User: The target is the sensor domain of a LacI/GalR-like transcriptional regulator, and the site mixes greasy side chains with charged ones. How can a 68-residue minibinder cover the nonpolar surface without burying unpaired charges?

Target: MYGGRPDWNGGQGGVSYVDSDNRGGARDAVRHLLGLGRGRVAHITGALDQTAAVDRLDGFRDVMGDADPLLVAEGDFTPGGGERAMRVLLGRCPDLDAVFAANDLMAAGALRVLREHGRRVPDDVAVVGFDDMLPIAEQTDPPLTTVRQDIEEMGRLMARLLLGDLEGTGSDGLILPTTLMRRASA

Starting design: MTEEQKKLIVLKVTKFFAFVAKSRKSEFESEEQYEAYKKGIIKRLHEFYKKLGIDVSEDEIEKIFDKA

In silico complex, binder last:
């Protein structure tokens, strides 16, 4: 999670926070999976005491609805939590054909479990993560399709605020769009 | 951009991403995994600063990162 929580500017310059579009990025991840023709898309949530996890779950539900609660399993943002959630999902819904994990670390855990259960990624189950956590997202097997929180764009906005170029916006907060980074997992 | 402005950008932007990364440290399976992630952020920041015309090494960025 970037922005949102830290008060990066210390109250100077009129911008209180910068955060990524967690809900919109999650919608994009799920829509991508549906665009691949997947019919049974599951979600591994992050730790639901955190705003980012709730917003990403909301984005999943915006697209998939609440019709099948068995397709949602709680993780905790850790690879081990992702492994446990993936095992639960396979037990509940052995016909699932896609998973959106709320971060790359849980996606990495999910990929390990899918491999152990003989499921090919993306052929049998497509997997999308969140963060674009390098080098991890490139080192998974297969390399991970994921929602990028744009370090470069966030850094650019911070630089402009520090130089005074954004004083005329008048915004108290900025929500940055995300980008779906396509690799081999979906 | 002045040299003073370049230094301010490197300091503030690096500290922000260091704060975020350190707040997520407990998500990682090992110190090695976290260190790989940290090095990845530093590399991306280095490329970002280079695109802005700021000449700063990865080692300098890491020192700021570590002290954040």
């Amino acid at each position: 999670m970037y922005g949102g929580r830290p008060d990066w500017n210390g109250g100077q310059g009129g911008v209180s926070y910068v955060d990524s579009d967690n809900r919109g990025g999650a919608r994009d991840a799920v829509r991508h999976l549906l665009g691949l023709g997947r019919g049974r898309v599951a979600h591994i949530t992050g730790a639901l005491d955190q705003t980012a996890a709730v917003d990403r779950l909301d984005g999943f539900r915006d697209v998939m609805g609440d019709a099948d609660p068995l397709l949602v399993a709680e993780g905790d943002f850790t690879p081990g939590g992702g492994e446990r959630a993936m095992r639960v999902l396979l037990g509940r819904c052995p016909d699932l054909d896609a998973v959106f994990a709320a971060n790359d670390l849980m996606a990495a855990g999910a990929l390990r479990v899918l491999r152990e259960h003989g499921r090919r990624v993306p052929d049998d189950v497509a997997v999308v993560g969140f963060d674009d956590m390098l080098p991890i997202a490139e080192q998974t097997d297969p390399p991970l399709t994921t929602v990028r929180q744009d370090i470069e764009e966030m850094g650019r906005l911070m630089a402009r605020l520090l130089l005074g170029d954004l004083e005329g916006t008048g915004s108290d907060g900025l929500i940055l769009p995300t980008t779906l980074m396509r690799r081999a997992s979906a | 951009m002045t040299e003073e402005q370049k230094k301010l950008i490197v300091l503030k932007v690096t500290k922000f991403f260091a704060f975020v990364a350190k707040s997520r440290k407990s998500e990682f399976e090992s110190e090695e995994q976290y260190e790989a992630y940290k090095k990845g952020i530093i590399k991306r920041l280095h490329e970002f600063y280079k695109k802005l015309g700021i000449d700063v090494s990865e080692d300098e960025i890491e020192k700021i990162f570590d002290k954040a």

Advisor: The binder starts with two helices and their connecting loop against the target, reaching from the target's Leu163 across Met154 and Met133 to Phe77. All structures and outcomes here are computed, not measured.

User: What about histidine in place of the binder's Ser26 and methionine in place of Glu29? Ser26 grazes the target's Thr78, while Glu29 rests on Pro79, near Glu83, and pairs with Arg112.

Advisor: This variant is a poorer predicted binder and is dropped. His26 still grazes Thr78 and Met29 keeps Pro79, but the salt bridge disappears. That loss may outweigh any relief from repulsion by Glu83, though neither mutation is isolated.

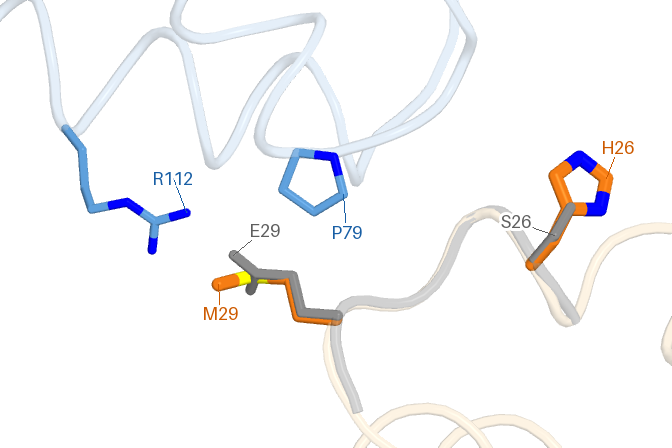
Methionine in place of Glu29 and histidine in place of Ser26, by the target's Pro79 and Arg112, with old side chains gray, new ones orange and target residues blue. The close-ups each come from a single predicted structure, whose polar contacts are dashed; some don't hold up in repeat predictions, and the text doesn't count them.

User: And histidine in place of Arg24, with leucine in place of Phe28? Arg24 pairs with the target's Asp131, and Phe28 lies against Leu105, Met133 and Ile136.

Advisor: Together they are expected to reduce affinity sharply. The binder has no reliable modelled placement, so new contacts cannot be read, and either mutation could be responsible.

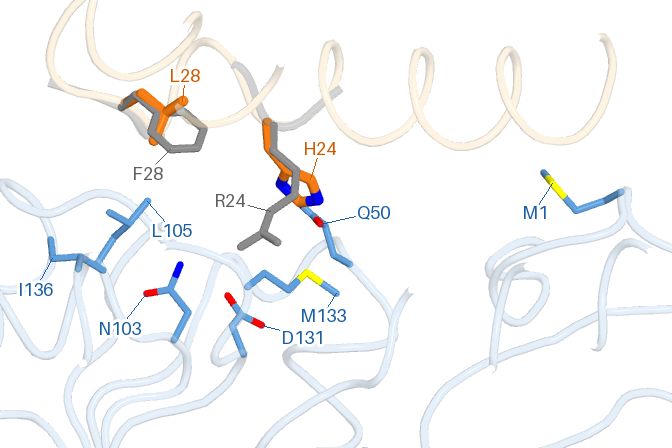
Histidine in place of Arg24 and leucine in place of Phe28, near the target's Leu105, Asp131, Met133 and Ile136.

User: Ile9 touches the target's Ala159 and Leu163, and Ala36 touches Pro135. What about valine in place of Ile9 and aspartate in place of Ala36?

Advisor: Predicted binding is about the same, so the starting design stays. Both replacements keep the old contacts, suggesting some latitude at these positions.

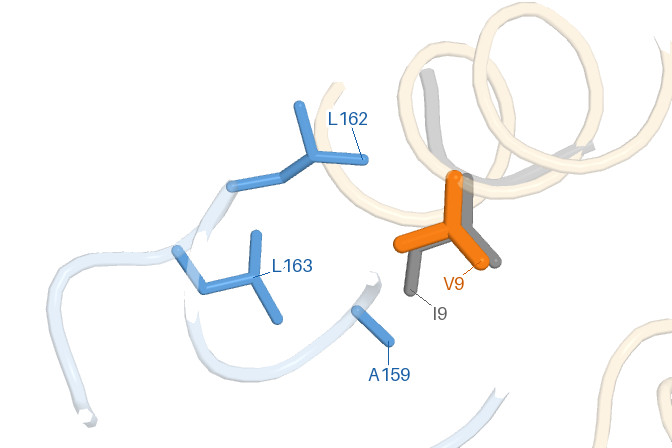
Valine in place of Ile9, beside the target's Ala159, Leu162 and Leu163.

User: How does tyrosine fare in place of Glu27, which lies against the target's Phe77?

Advisor: It gives a better predicted binder, which becomes the working design. Tyr27 covers both Phe77 and Thr78, and a ring probably suits that aromatic surface better than a carboxylate does.

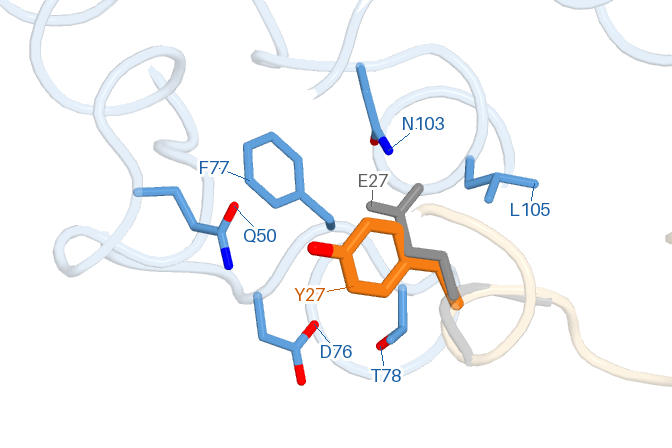
Tyrosine in place of Glu27, near the target's Phe77 and Thr78.

User: Leu8 now only brushes the target's Leu162. What does glutamate in place of Leu8 do?

Advisor: Expected affinity hardly moves, and the mutation is left behind. Glu8 is just as peripheral, which probably explains why a charge is tolerated.

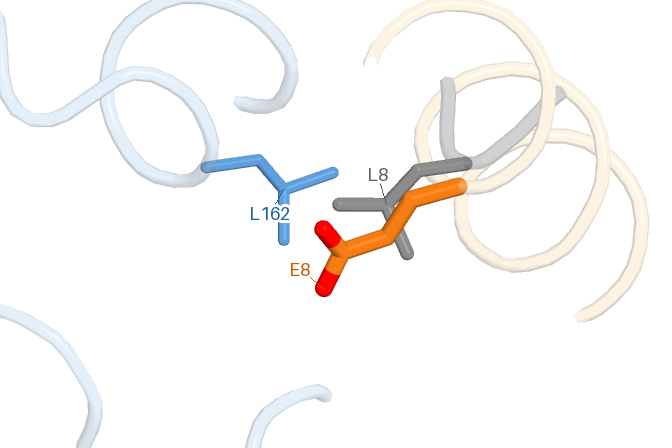
Glutamate in place of Leu8, by the target's Leu162.

User: Then asparagine in place of that Leu8, with isoleucine in place of Val13, which touches the target's Met158?

Advisor: The pair is expected to enhance affinity, and both join the working design. Asn8 remains marginal, while Ile13 reaches Gly155 and Ala159 as well as Met158. Fuller packing against that target helix is a plausible reason, although neither mutation is tested alone.

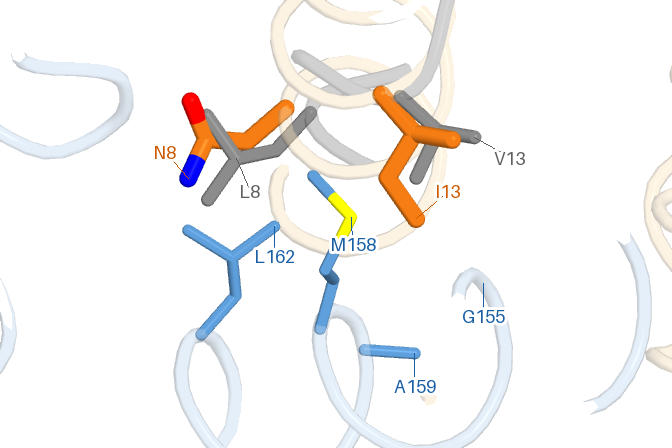
Isoleucine in place of Val13 and asparagine in place of Leu8, along the target's Gly155, Met158, Ala159 and Leu162.

User: Tyr37 rests on the target's Met133, and Leu45 skims Ile151. What about arginine in place of Tyr37 and aspartate in place of Leu45?

Advisor: This is neither a better nor a poorer predicted binder, and it is set aside. Neither new residue holds a steady target contact. The binder shifts, and new packing by its Phe16 and Phe17 may offset the losses.

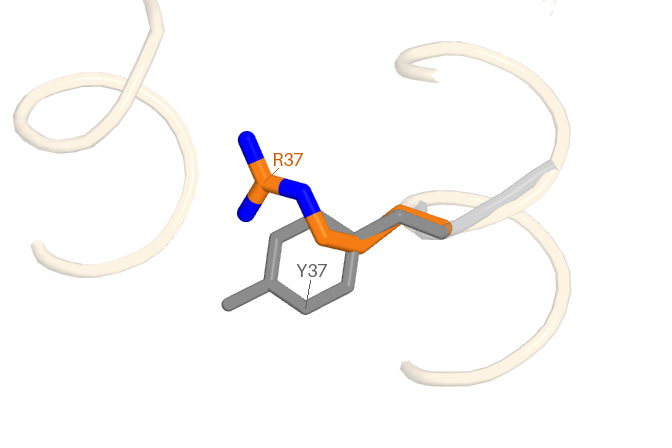
Arginine in place of Tyr37, with the old binder laid onto the new pose and no target residue close enough to draw.

User: Arg24 currently pairs with the target's Asp131, hydrogen-bonds to Tyr2 and touches Met133. What about tyrosine in place of Arg24?

Advisor: The variant is a far poorer predicted binder, so arginine stays. Tyr24 hydrogen-bonds to Asp131 and meets the target's Met1, Leu105 and Leu134, but the binder's Gln33 and Ala36 lose Ile136 and Pro135. The rigid ring may fit only by displacing the second helix.

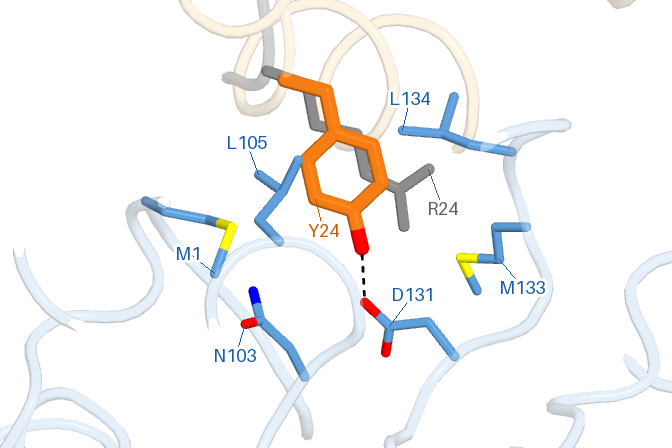
Tyrosine in place of Arg24, with the old binder laid onto the new pose, near the target's Leu105, Asp131 and Leu134.

User: Phe48 lies along the target's Glu152, Gly155 and Arg156. What happens with glutamine in place of Phe48?

Advisor: It is expected to reduce affinity and is not kept. Gln48 touches Glu152 and hydrogen-bonds to its backbone, but leaves Gly155 and Arg156. Glycine exposes a flat patch of helix that probably favors nonpolar cover.

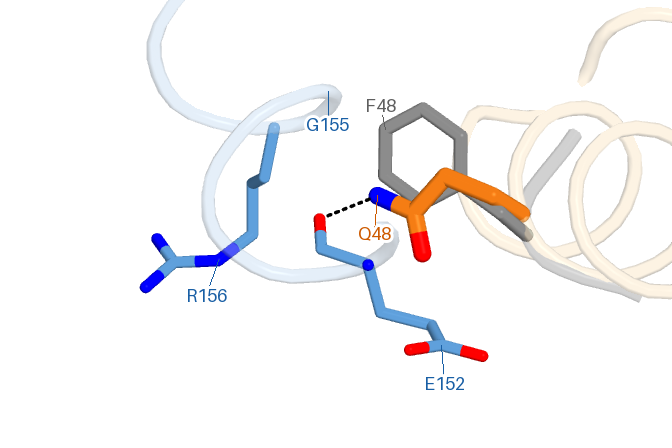
Glutamine in place of Phe48, by the target's Glu152, Gly155 and Arg156.

User: And leucine in place of Phe48, against that same patch?

Advisor: Here the result is a better predicted binder, and it becomes the working design. Leu48 keeps the same partners, so contacts alone do not explain the gain; a smaller nonpolar group may simply settle more easily. Elsewhere, the binder's Arg24 loses its salt bridge to Asp131.

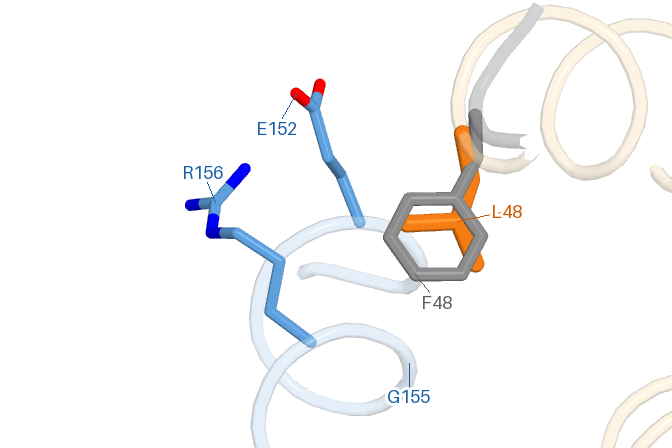
Leucine in place of Phe48, by the target's Glu152, Gly155 and Arg156.

User: That leaves Arg24 only brushing the target's Asp131, Met133 and Gln149. What about glutamate in place of Arg24?

Advisor: Predicted affinity is essentially unchanged, and arginine remains. Glu24 hydrogen-bonds to the backbone of the target's Met1 and Tyr2, perhaps offsetting repulsion from Asp131. In this design, flexibility there may matter more than positive charge.

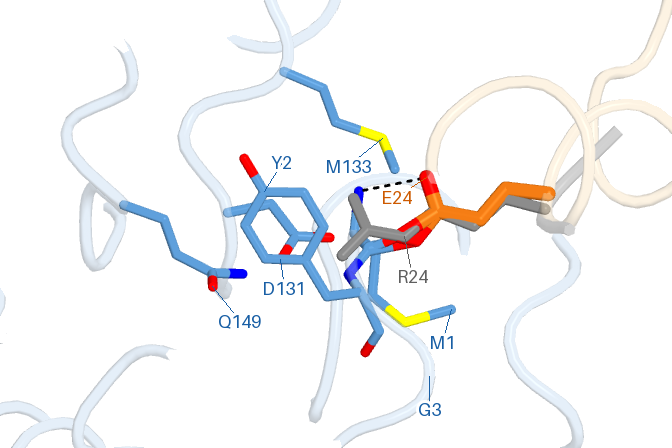
Glutamate in place of Arg24, near the target's Met1, Tyr2 and Asp131.

User: Tyr27 covers the target's Phe77 and Thr78. How about phenylalanine in place of Tyr27?

Advisor: The two are comparable predicted binders, so tyrosine stays. Phe27 covers the same residues, suggesting that the ring matters and the hydroxyl adds little.

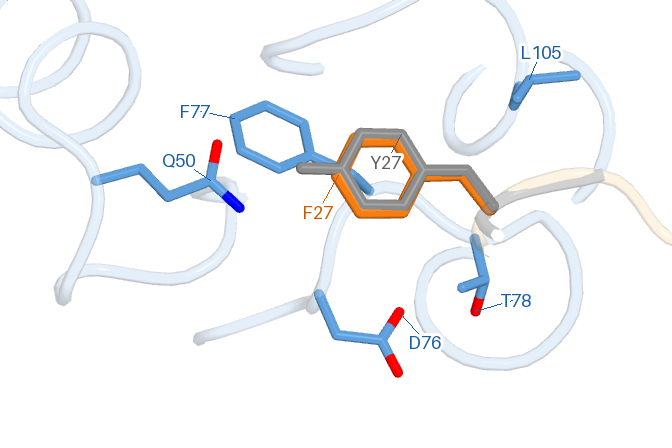
Phenylalanine in place of Tyr27, near the target's Phe77 and Thr78.

User: And valine in place of Leu48, which touches the target's Glu152, Gly155 and Arg156?

Advisor: No real change in affinity is expected, and leucine is retained. Val48 gives up Arg156, while the binder's Leu52 gains Ala159. A compact aliphatic side chain seems sufficient.

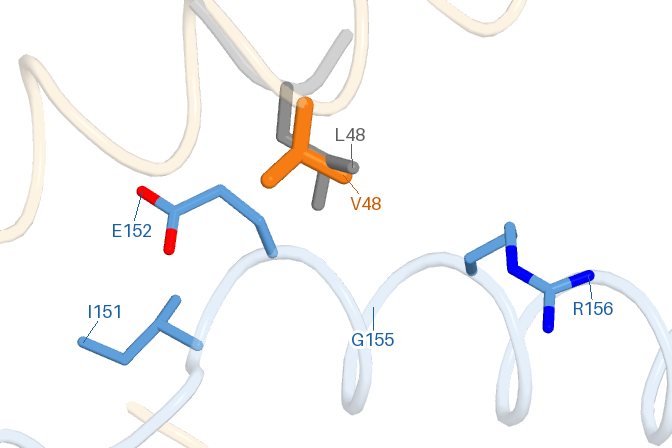
Valine in place of Leu48, by the target's Glu152, Gly155 and Arg156.

User: What about arginine in place of Lys15, which has no steady target contact, with phenylalanine in place of Leu48 on that same patch?

Advisor: That makes a poorer predicted binder, and neither mutation is kept. Arg15 also finds no steady partner, and Phe48 touches what leucine did. The earlier comparison at position 48 points to the ring as the likelier cause.

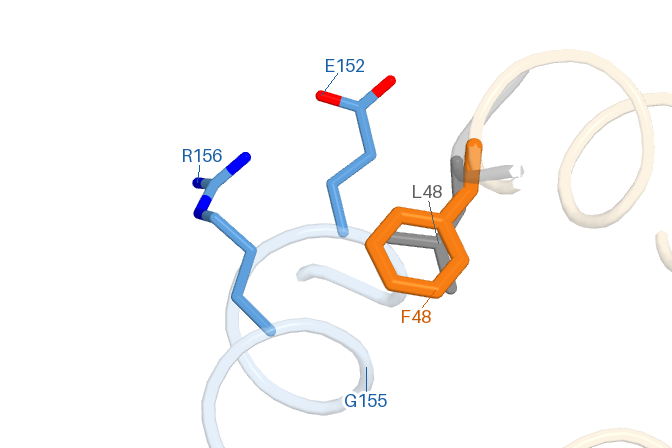
Phenylalanine in place of Leu48, by the target's Glu152, Gly155 and Arg156.

User: Ile9 sits against the target's Ala159, Leu162 and Leu163, and Ile41 against Ile151. What about tyrosine in place of Ile9 and methionine in place of Ile41?

Advisor: They are expected to reduce affinity greatly and are discarded. Met41 keeps Ile151. Tyr9 hydrogen-bonds to the backbone of Gly155 but loses Leu163, while the binder's Ile13 loses Gly155 and Ala159. The ring may crowd its neighbor out, though methionine could contribute too.

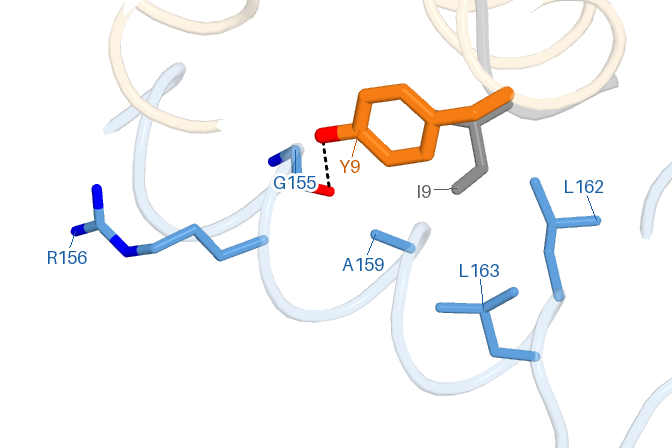
Tyrosine in place of Ile9, near the target's Gly155, Ala159, Leu162 and Leu163.

User: Val20 touches the target's Pro6, and Gly40 barely reaches Leu134. What about arginine in place of Val20 and histidine in place of Gly40?

Advisor: This variant is a better predicted binder and becomes the working design. Arg20 keeps Pro6 and adds a hydrogen bond to Gln149, while His40 lies against Leu134. Both longer side chains plausibly bridge gaps, but their contributions cannot be separated.

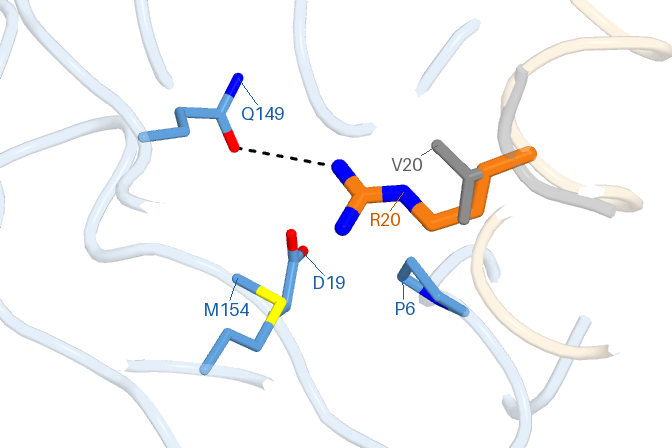
Arginine in place of Val20, near the target's Pro6 and Gln149.

User: Which design is best overall?

Advisor: That one, carrying Asn8, Ile13, Arg20, Tyr27, His40 and Leu48. It is a far better predicted binder than the start, with a confidently modelled interface.

Final design: MTEEQKKNIVLKITKFFAFRAKSRKSYFESEEQYEAYKKHIIKRLHELYKKLGIDVSEDEIEKIFDKA

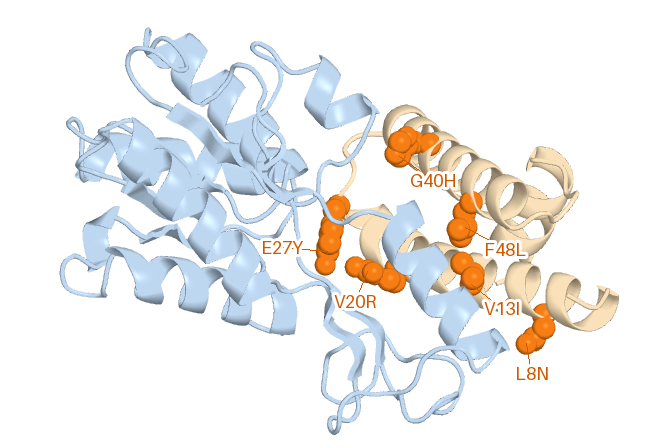
The final complex, with the target pale blue, the binder pale orange and side chains that differ from the start as orange spheres.

User: So what does this target want from a binder?

Advisor: The predictions favor nonpolar cover along the target helix from Ile151 to Leu163: aliphatic side chains at binder positions 9 and 13, and leucine or valine at 48. The binder's Phe16 and Phe17 also pack there, though neither is varied. Across the site, they favor an aromatic ring at 27 against the target's Phe77, and keeping Phe28 against Leu105, Met133 and Ile136.

Around that packing, the favored design pairs its Glu29 with the target's Arg112, and its Arg44 and Lys51 with Glu152, while its Arg20 reaches Gln149 and its His40 covers Leu134. Position 8 tolerates polar residues. The predictions argue against glutamine or phenylalanine at 48 and tyrosine at 24, and, less certainly, against tyrosine at 9 or giving up the acid at 29.